# Fitting a nanobody to a fungal UBC core domain

This site on a UBC core domain-containing protein from Dikarya posed a mixed chemical problem. Its strands offered backbone groups for hydrogen bonding, a neighboring helix placed hydrophobic side chains beside a glutamate, and the surrounding loops added polar and charged groups. A nanobody had to accommodate them all in one orientation.

Target sequence: MTYWNGTILGPPHSNHANRIYSLSIECGPNYPDEPPKIKFISRVNLPCVDVNTGEVKPTEFHTLRDWKRSYTMETILLELRKEMALPANKKLGQPKEGTTF

Starting nanobody: DVQLVESGGGLVQAGGSLRLSCAASGFTFSSHTMYWGRQAPGKGREWVSGISPGSDETAYASSVKGRFTISRDNAKNTLYLQMNNLKPEDTALYYCAKQVITPRGFDNYWGQGTQVTVSS

A model of the two together, with the target as the first chain:
Amino acid sequence: MTYWNGTILGPPHSNHANRIYSLSIECGPNYPDEPPKIKFISRVNLPCVDVNTGEVKPTEFHTLRDWKRSYTMETILLELRKEMALPANKKLGQPKEGTTF
Amino acid sequence: DVQLVESGGGLVQAGGSLRLSCAASGFTFSSHTMYWGRQAPGKGREWVSGISPGSDETAYASSVKGRFTISRDNAKNTLYLQMNNLKPEDTALYYCAKQVITPRGFDNYWGQGTQVTVSS
Repeated sequence: MTYWNGTILGPPHSNHANRIYSLSIECGPNYPDEPPKIKFISRVNLPCVDVNTGEVKPTEFHTLRDWKRSYTMETILLELRKEMALPANKKLGQPKEGTTF
Repeated sequence: DVQLVESGGGLVQAGGSLRLSCAASGFTFSSHTMYWGRQAPGKGREWVSGISPGSDETAYASSVKGRFTISRDNAKNTLYLQMNNLKPEDTALYYCAKQVITPRGFDNYWGQGTQVTVSS
């Protein structure tokens, strides 16, 4: 069991812009055959993220749902950033900057 | 091996300025979002600023916005932080990071960094 810290710079032209998001990444003993558990530390309003806990819900995020052992933690972070930029997500109201789950 | 070497820290009086540098090697610097972080004595680590590969997107912690400017020179593989109007609360060990995926409990990303000490 290993724990990692991750960061995402919010994408431009979105309500996530100009924010630095901190995440916790938990790699279980079967990683990379199984996906890691991902949790936002910084508050974010994003459909694939549990509103109460900050956990990225595997069934709601294609990278974890369709996990491949060749994916890296960088893959996960890049694809989460793309989620923030989707037309359906980019204008979602966001929590106060600097708050955490 | 990824290497990030910070420099430019020092002792400065409140209201002063410093420019930090981070020399990067062992990866394609121009393809990565880069960050500055800091750790003040007795406090947790905090992110200070971030900059996109093309320098067209930046972010700053609210405590430094308007005073600090992040920049990069992709031809020199170097990240910068211009710190103006420094305050005693900016006293910290400053470190740079590429796309921060860091093992919790390992200090290789937090080695010596560069110390900034702001006297009142």

Structures and binding outcomes alike came from computational prediction and were not measured. Numbering is sequential along each chain.

At the start, the binder's third complementarity-determining loop, CDR3, paired with the backbone of target Tyr3, Asn5 and Thr7 and reached the helix through Ile101. CDR1, CDR2 and framework Trp47 covered the area around target Leu9 and Ile20.

## p.Val100Ala + p.Arg104Tyr

In CDR3, Val100 lay against target Thr7 and paired with its backbone, while Arg104 paired with that of target Tyr3. Predicted binding was greatly improved, and both mutations were carried forward. The backbone bonds survived, Tyr104 added packing against target Tyr3, and binder Trp47 gained contacts with target Gly6 and Ser22. The aromatic ring probably helped by burying surface, although this mutant could not separate the two contributions.

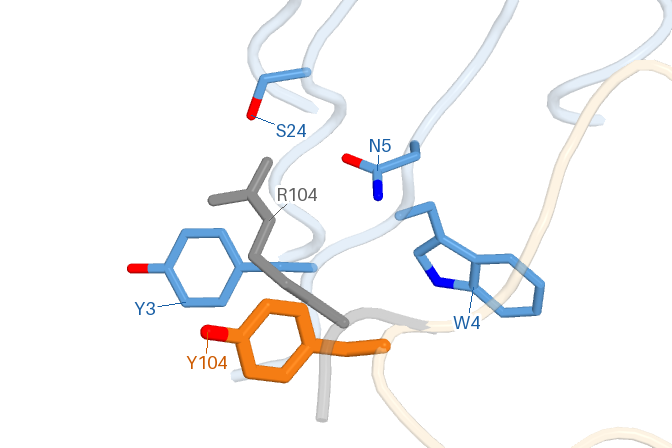
The p.Arg104Tyr site, with the old side chain gray, the new one orange, and target Tyr3, Trp4, Asn5 and Ser24 blue. Throughout, dashed lines are the polar contacts of just the one model drawn; the text counts only contacts that most of the models share.

## p.Ala100Asn + p.Asn108Phe

Ala100 held the backbone pairing with target Thr7, whereas Asn108, later in CDR3, had no stable partner. The mutant scored below the best design so far. In a shifted pose, Phe108 reached target Gly6 and Thr7, but Asn100 disengaged. The added packing apparently did not repay the lost pairing.

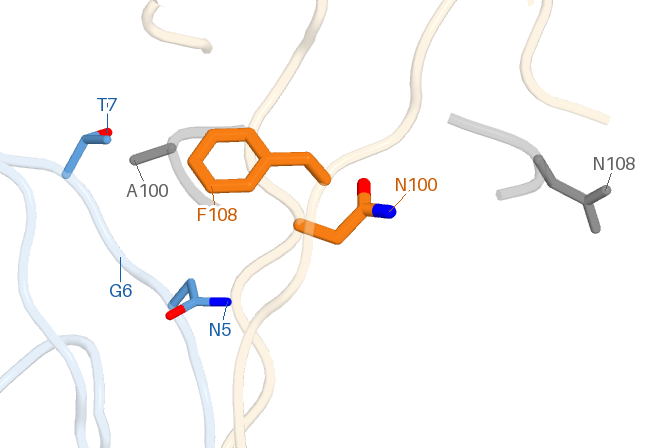
View of p.Ala100Asn + p.Asn108Phe near target Asn5, Gly6 and Thr7, with the old binder overlaid on the new pose.

## p.Glu57Leu + p.Ile101Trp

Glu57 in CDR2 touched target Pro12 and formed a salt bridge with target Arg81; Ile101 sat among target Trp4, Met73, Glu74 and Leu77. Predicted binding was sharply reduced. The mutant could not be placed reliably, so lost charge pairing and crowding by tryptophan remained only possibilities.

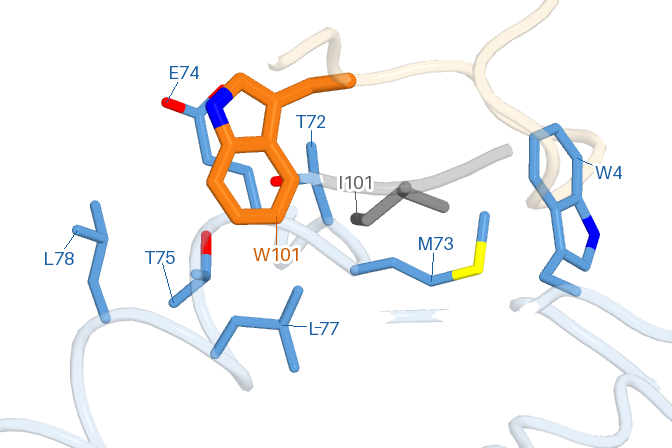
The p.Ile101Trp site, overlaid on the earlier pose, with target Trp4, Met73, Glu74 and Leu77.

## p.Ile101Val + p.Thr102Gly

This mutant shortened the helix-facing Ile101 and removed the side chain of Thr102, the backbone partner of target Asn5. It scored below the best design so far. Val101 lost target Glu74, while Gly102 kept the pairing. Less buried surface and a more flexible loop were plausible costs.

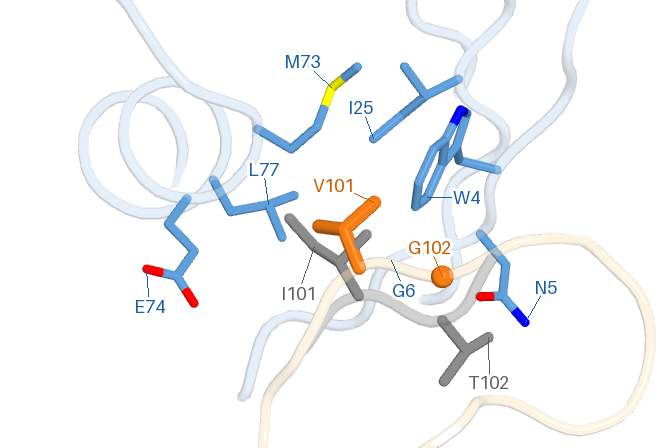
View of p.Ile101Val + p.Thr102Gly with target Trp4, Asn5, Met73, Glu74 and Leu77.

## p.Ile101Gly + p.Tyr104Trp

Ile101 bridged target Trp4 and the helix, and Tyr104 rested on target Tyr3. Replacing both reduced predicted binding. Trp104 retained target Tyr3 and added packing and a hydrogen bond to target Asn5, but Gly101 only grazed target Trp4 and Asn5. Uncovering the helix probably outweighed those gains.

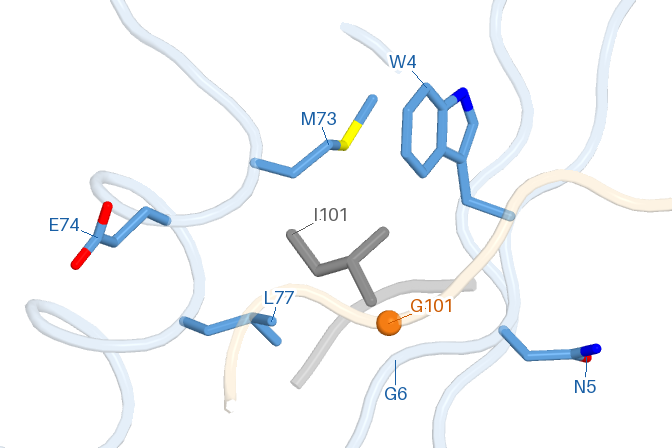
The p.Ile101Gly site beside target Trp4, Met73, Glu74 and Leu77.

## p.Thr102Gly + p.Tyr104Arg

Thr102 and Tyr104 paired with target Asn5 and Tyr3, respectively. Their mutant scored below the best design so far. Both backbone bonds persisted, but Arg104 lacked the packing against target Tyr3, suggesting that side chains mattered even where pairing held.

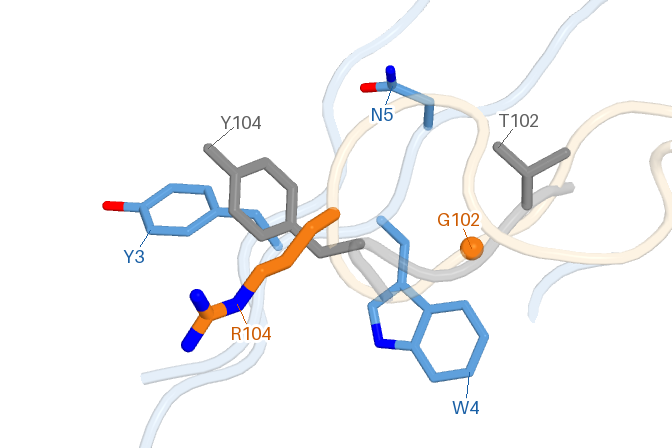
View of p.Thr102Gly + p.Tyr104Arg along target Tyr3, Trp4 and Asn5.

## p.Phe106Val

Phe106 in CDR3 had no lasting contact with the target. With valine there, predicted binding was improved, and the mutation was kept. The pose shifted: Val106 paired with the backbone of target Asn5 and nestled against target Met73 and Leu77. Compact, beta-branched valine favors extended backbones and may have fitted where phenylalanine could not. In this arrangement, binder Tyr104 lay on target Trp4, and binder Ile101 retained only target Glu74.

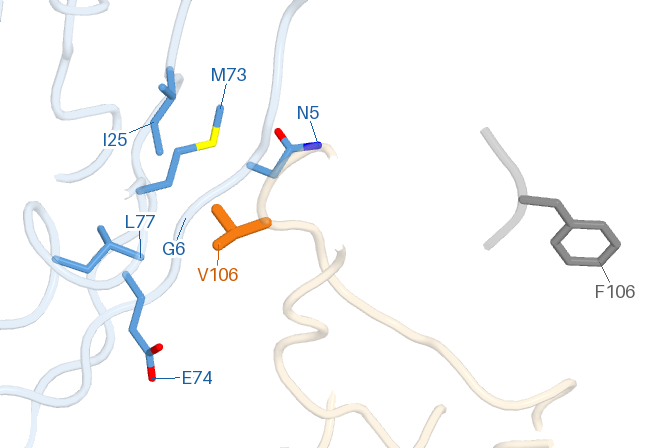
The p.Phe106Val site near target Asn5, Met73 and Leu77, with the old binder overlaid on the new pose.

## p.Ser52Thr + p.Val106Leu

Ser52 in CDR2 brushed target Leu9, while Val106 linked the target's strand and helix. The mutant scored far below the best design so far. Thr52 remained marginal, and Leu106 lost its hold as the pose moved. Leucine's greater length and different branching were the likelier cause, though neither mutation was tested alone.

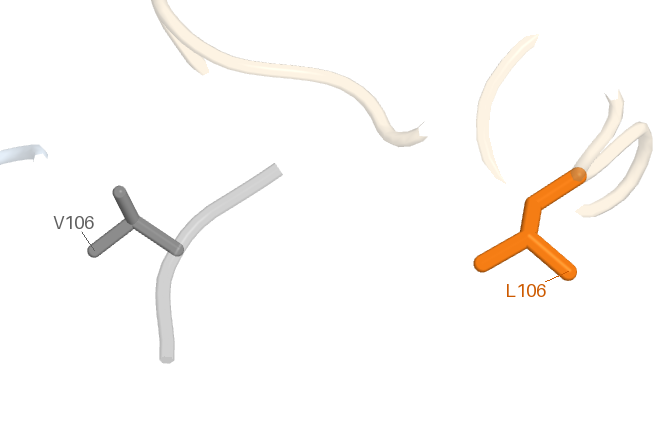
The p.Val106Leu site, with the old binder overlaid on the new pose and no target residue near enough to draw.

## p.Tyr104Arg

Tyr104, now against target Trp4, was returned to the starting arginine. Predicted binding was greatly reduced. In a shifted pose, Arg104 hydrogen-bonded to target Tyr3, Trp4, Asn5 and Ser24, while binder Tyr35 lost target Ile20 and binder Trp47 lost its bond to target Ser22. Polar contacts must repay the cost of shedding water, and these apparently could not replace the ring. This single mutation supported a role for tyrosine in the earlier gain.

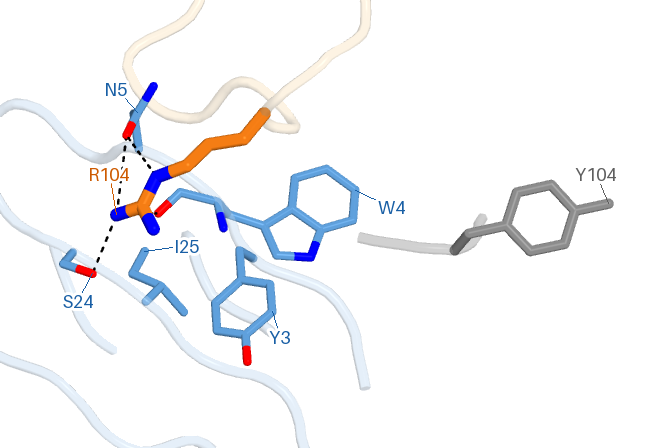
The p.Tyr104Arg site near target Tyr3, Trp4, Asn5 and Ser24, with the old binder overlaid on the new pose.

## p.Ile101Tyr + p.Gly105Ile

Within CDR3, Ile101 contacted target Glu74, and Gly105 skimmed target Trp4 and Met73. This pair scored far below the best design so far. Tyr101 reached target Trp4, Met73, Glu74 and Leu77, but the pose shifted and Ile105 found no steady partner. A bulky replacement for glycine may have distorted the loop.

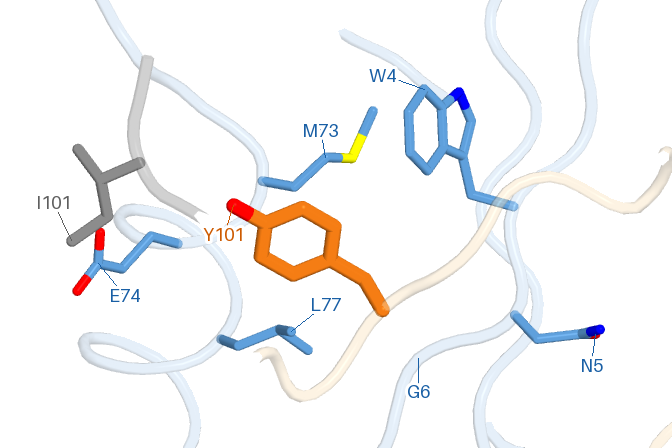
The p.Ile101Tyr site near target Trp4, Met73, Glu74 and Leu77, with the old binder overlaid on the new pose.

## p.Ile51Val + p.Gln99Ile

Ile51 in CDR2 scarcely met target Leu9; Gln99 in CDR3 hydrogen-bonded to the backbone of target Thr7. Predicted binding was strongly reduced, and no dependable pose emerged. Isoleucine's side chain cannot supply that bond, making position 99 the stronger suspect.

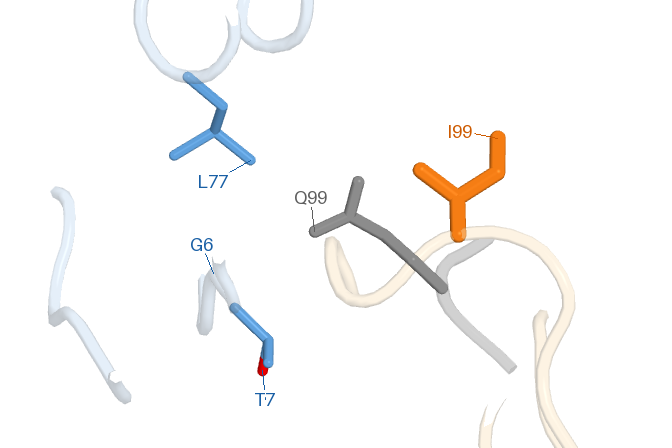
The p.Gln99Ile site with target Gly6, Thr7 and Leu77.

## p.Ser52Phe + p.Val106Met

Ser52 sat at the fringe of target Leu9, and Val106 engaged target Asn5, Met73 and Leu77. The mutant scored far below the best design so far. Phe52 gained packing against target Leu9 and Arg81, but the pose moved and Met106 came away. Like leucine and phenylalanine, methionine may have been too large for valine's place.

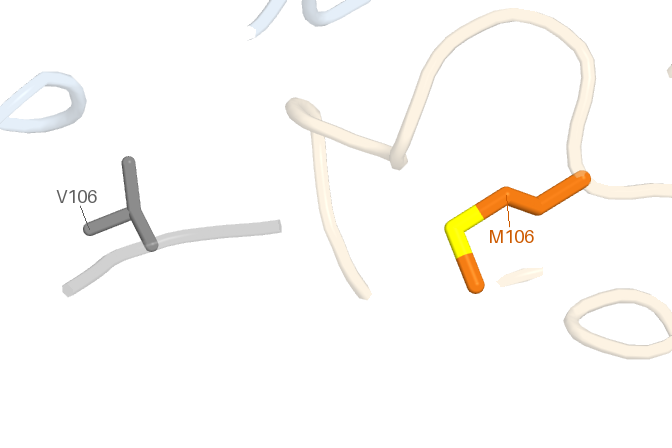
The p.Val106Met site, with the old binder overlaid on the new pose and no target residue near enough to draw.

## p.Thr58Lys + p.Ile101Phe

Thr58 in CDR2 lightly touched target Asn18, and Ile101 met the helix at target Glu74. The mutant scored above the best design so far and replaced it. Phe101 covered target Met73, Glu74 and Leu77, although binder Val106 gave up the last of these. Binder Tyr104 exchanged its packing on target Trp4 for a backbone hydrogen bond, and Lys58 stayed peripheral. Broader hydrophobic coverage by Phe101 seemed the likelier benefit, but a contribution from lysine could not be excluded.

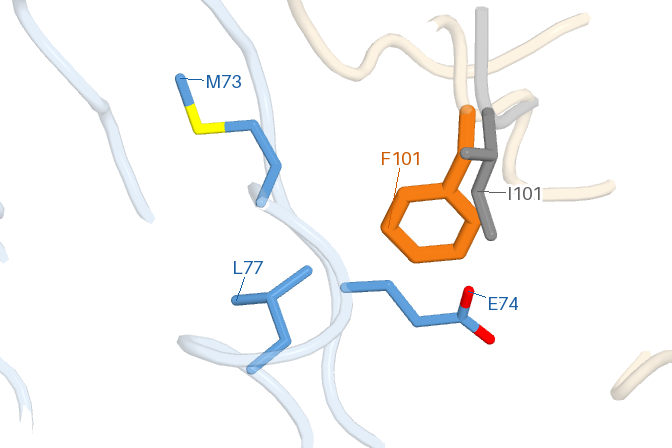
The p.Ile101Phe site with target Met73, Glu74 and Leu77.

## p.Tyr35Glu

Tyr35 in CDR1 lay across target Thr7 and Ile20. With glutamate there, predicted binding was greatly reduced, and the complex had no reliable arrangement. The mutation probably removed useful packing while setting a charge against a largely nonpolar patch.

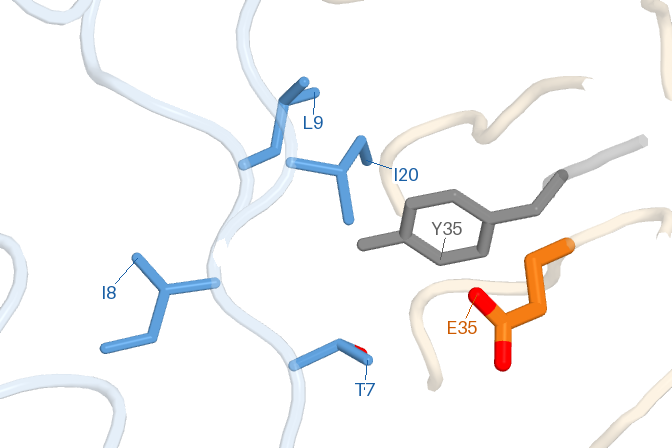
The p.Tyr35Glu site with target Thr7, Ile8, Leu9 and Ile20.

## p.Glu57Thr + p.Phe101Glu

Glu57 rested on target Pro12, and Phe101 covered the helix. Their mutant scored far below the best design so far. It adopted a different pose, with Thr57 against target Asn18, Arg19 and Ile20, and Glu101 unengaged. Glutamate likely suited neither the helix's hydrophobic residues nor the negative charge of target Glu74, though threonine may have shared the blame.

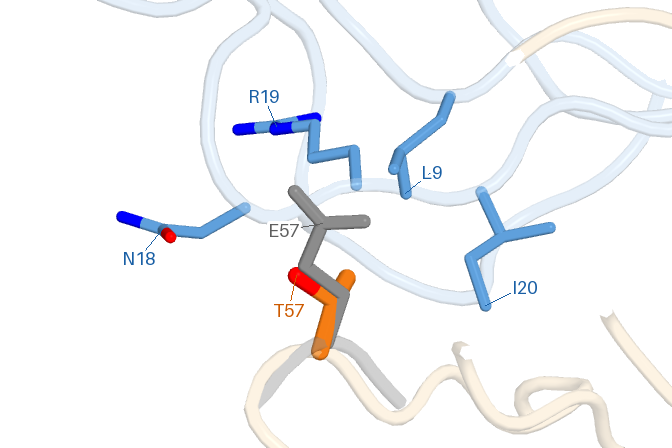
The p.Glu57Thr site near target Asn18, Arg19 and Ile20, with the old binder overlaid on the new pose.

## p.Glu57Phe

Glu57, still against target Pro12, was here replaced alone. Predicted binding was sharply reduced. Without a trustworthy pose, contacts could not explain why. Leucine, threonine and phenylalanine all removed a negative charge near target Arg81, a possible common cost, although the earlier salt bridge was absent from the best design so far.

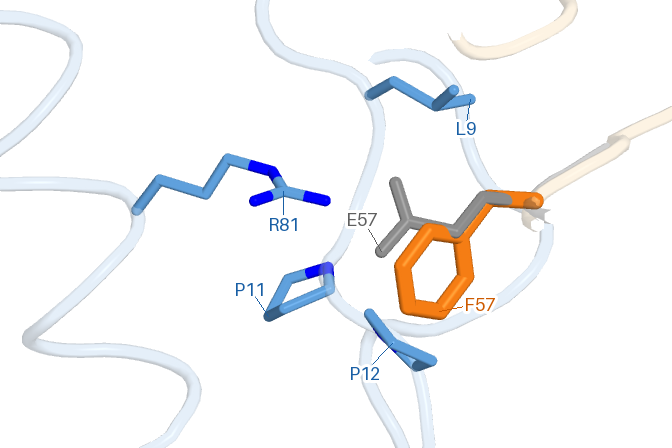
The p.Glu57Phe site, overlaid on the earlier pose, with target Leu9, Pro11, Pro12 and Arg81.

## p.Gly105Val

Gly105 made only glancing contact with target Trp4 and Met73. The valine mutant scored below the best design so far. Val105 found no lasting partner, and the shifted pose separated binder Thr33 from target Leu9 and binder Tyr35 from target Ile20. Together with the isoleucine result, this suggested that the loop needed glycine's small size or backbone freedom.

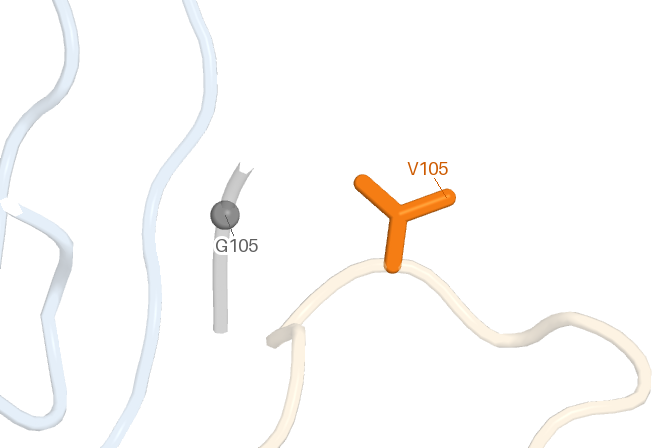
The p.Gly105Val site, with the old binder overlaid on the new pose and no target residue near enough to draw.

## p.Thr58Lys + p.Val100Ala + p.Ile101Phe + p.Arg104Tyr + p.Phe106Val

The best design overall carried these five mutations. It scored far above the starting nanobody, and its interface was predicted with confidence.

Final nanobody: DVQLVESGGGLVQAGGSLRLSCAASGFTFSSHTMYWGRQAPGKGREWVSGISPGSDEKAYASSVKGRFTISRDNAKNTLYLQMNNLKPEDTALYYCAKQAFTPYGVDNYWGQGTQVTVSS

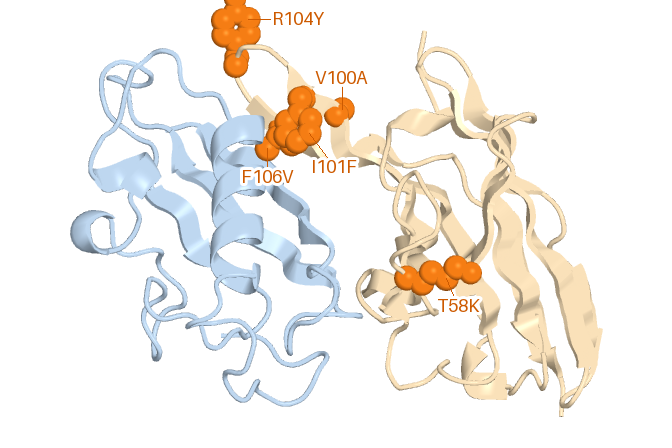
The whole final complex, with the target pale blue, the binder pale orange and the mutated side chains as orange spheres.

For this target, the predictions favored a CDR3 that hydrogen-bonded along the strand while covering the helix. Binder Gln99 and Asn108 supplied polar groups for target Thr7, as did binder Asp107 for target Asn5. Position 101 favored a substantial hydrophobic side chain, with phenylalanine spanning target Met73, Glu74 and Leu77. Tyrosine was preferred to arginine at 104, glycine to branched residues at 105, and compact valine to larger residues at 106. Outside CDR3, the favored design kept aromatic Tyr35 and Trp47 over target Thr7 and Ile20, Thr33 on target Leu9, small Ala59 against target Asn18 to Ile20, and acidic Glu57 beside target Pro12. Framework Ser62 and Lys65 engaged target Glu97.

The predictions argued against glutamate at binder position 35, replacing Glu57, and adding bulk at 105 or 106. Paired mutations also cautioned against losing the polar side chain at 99 and against very small, acidic or oversized residues at 101. New local contacts were generally not rewarded when they came with lost backbone pairing or an uncovered helix.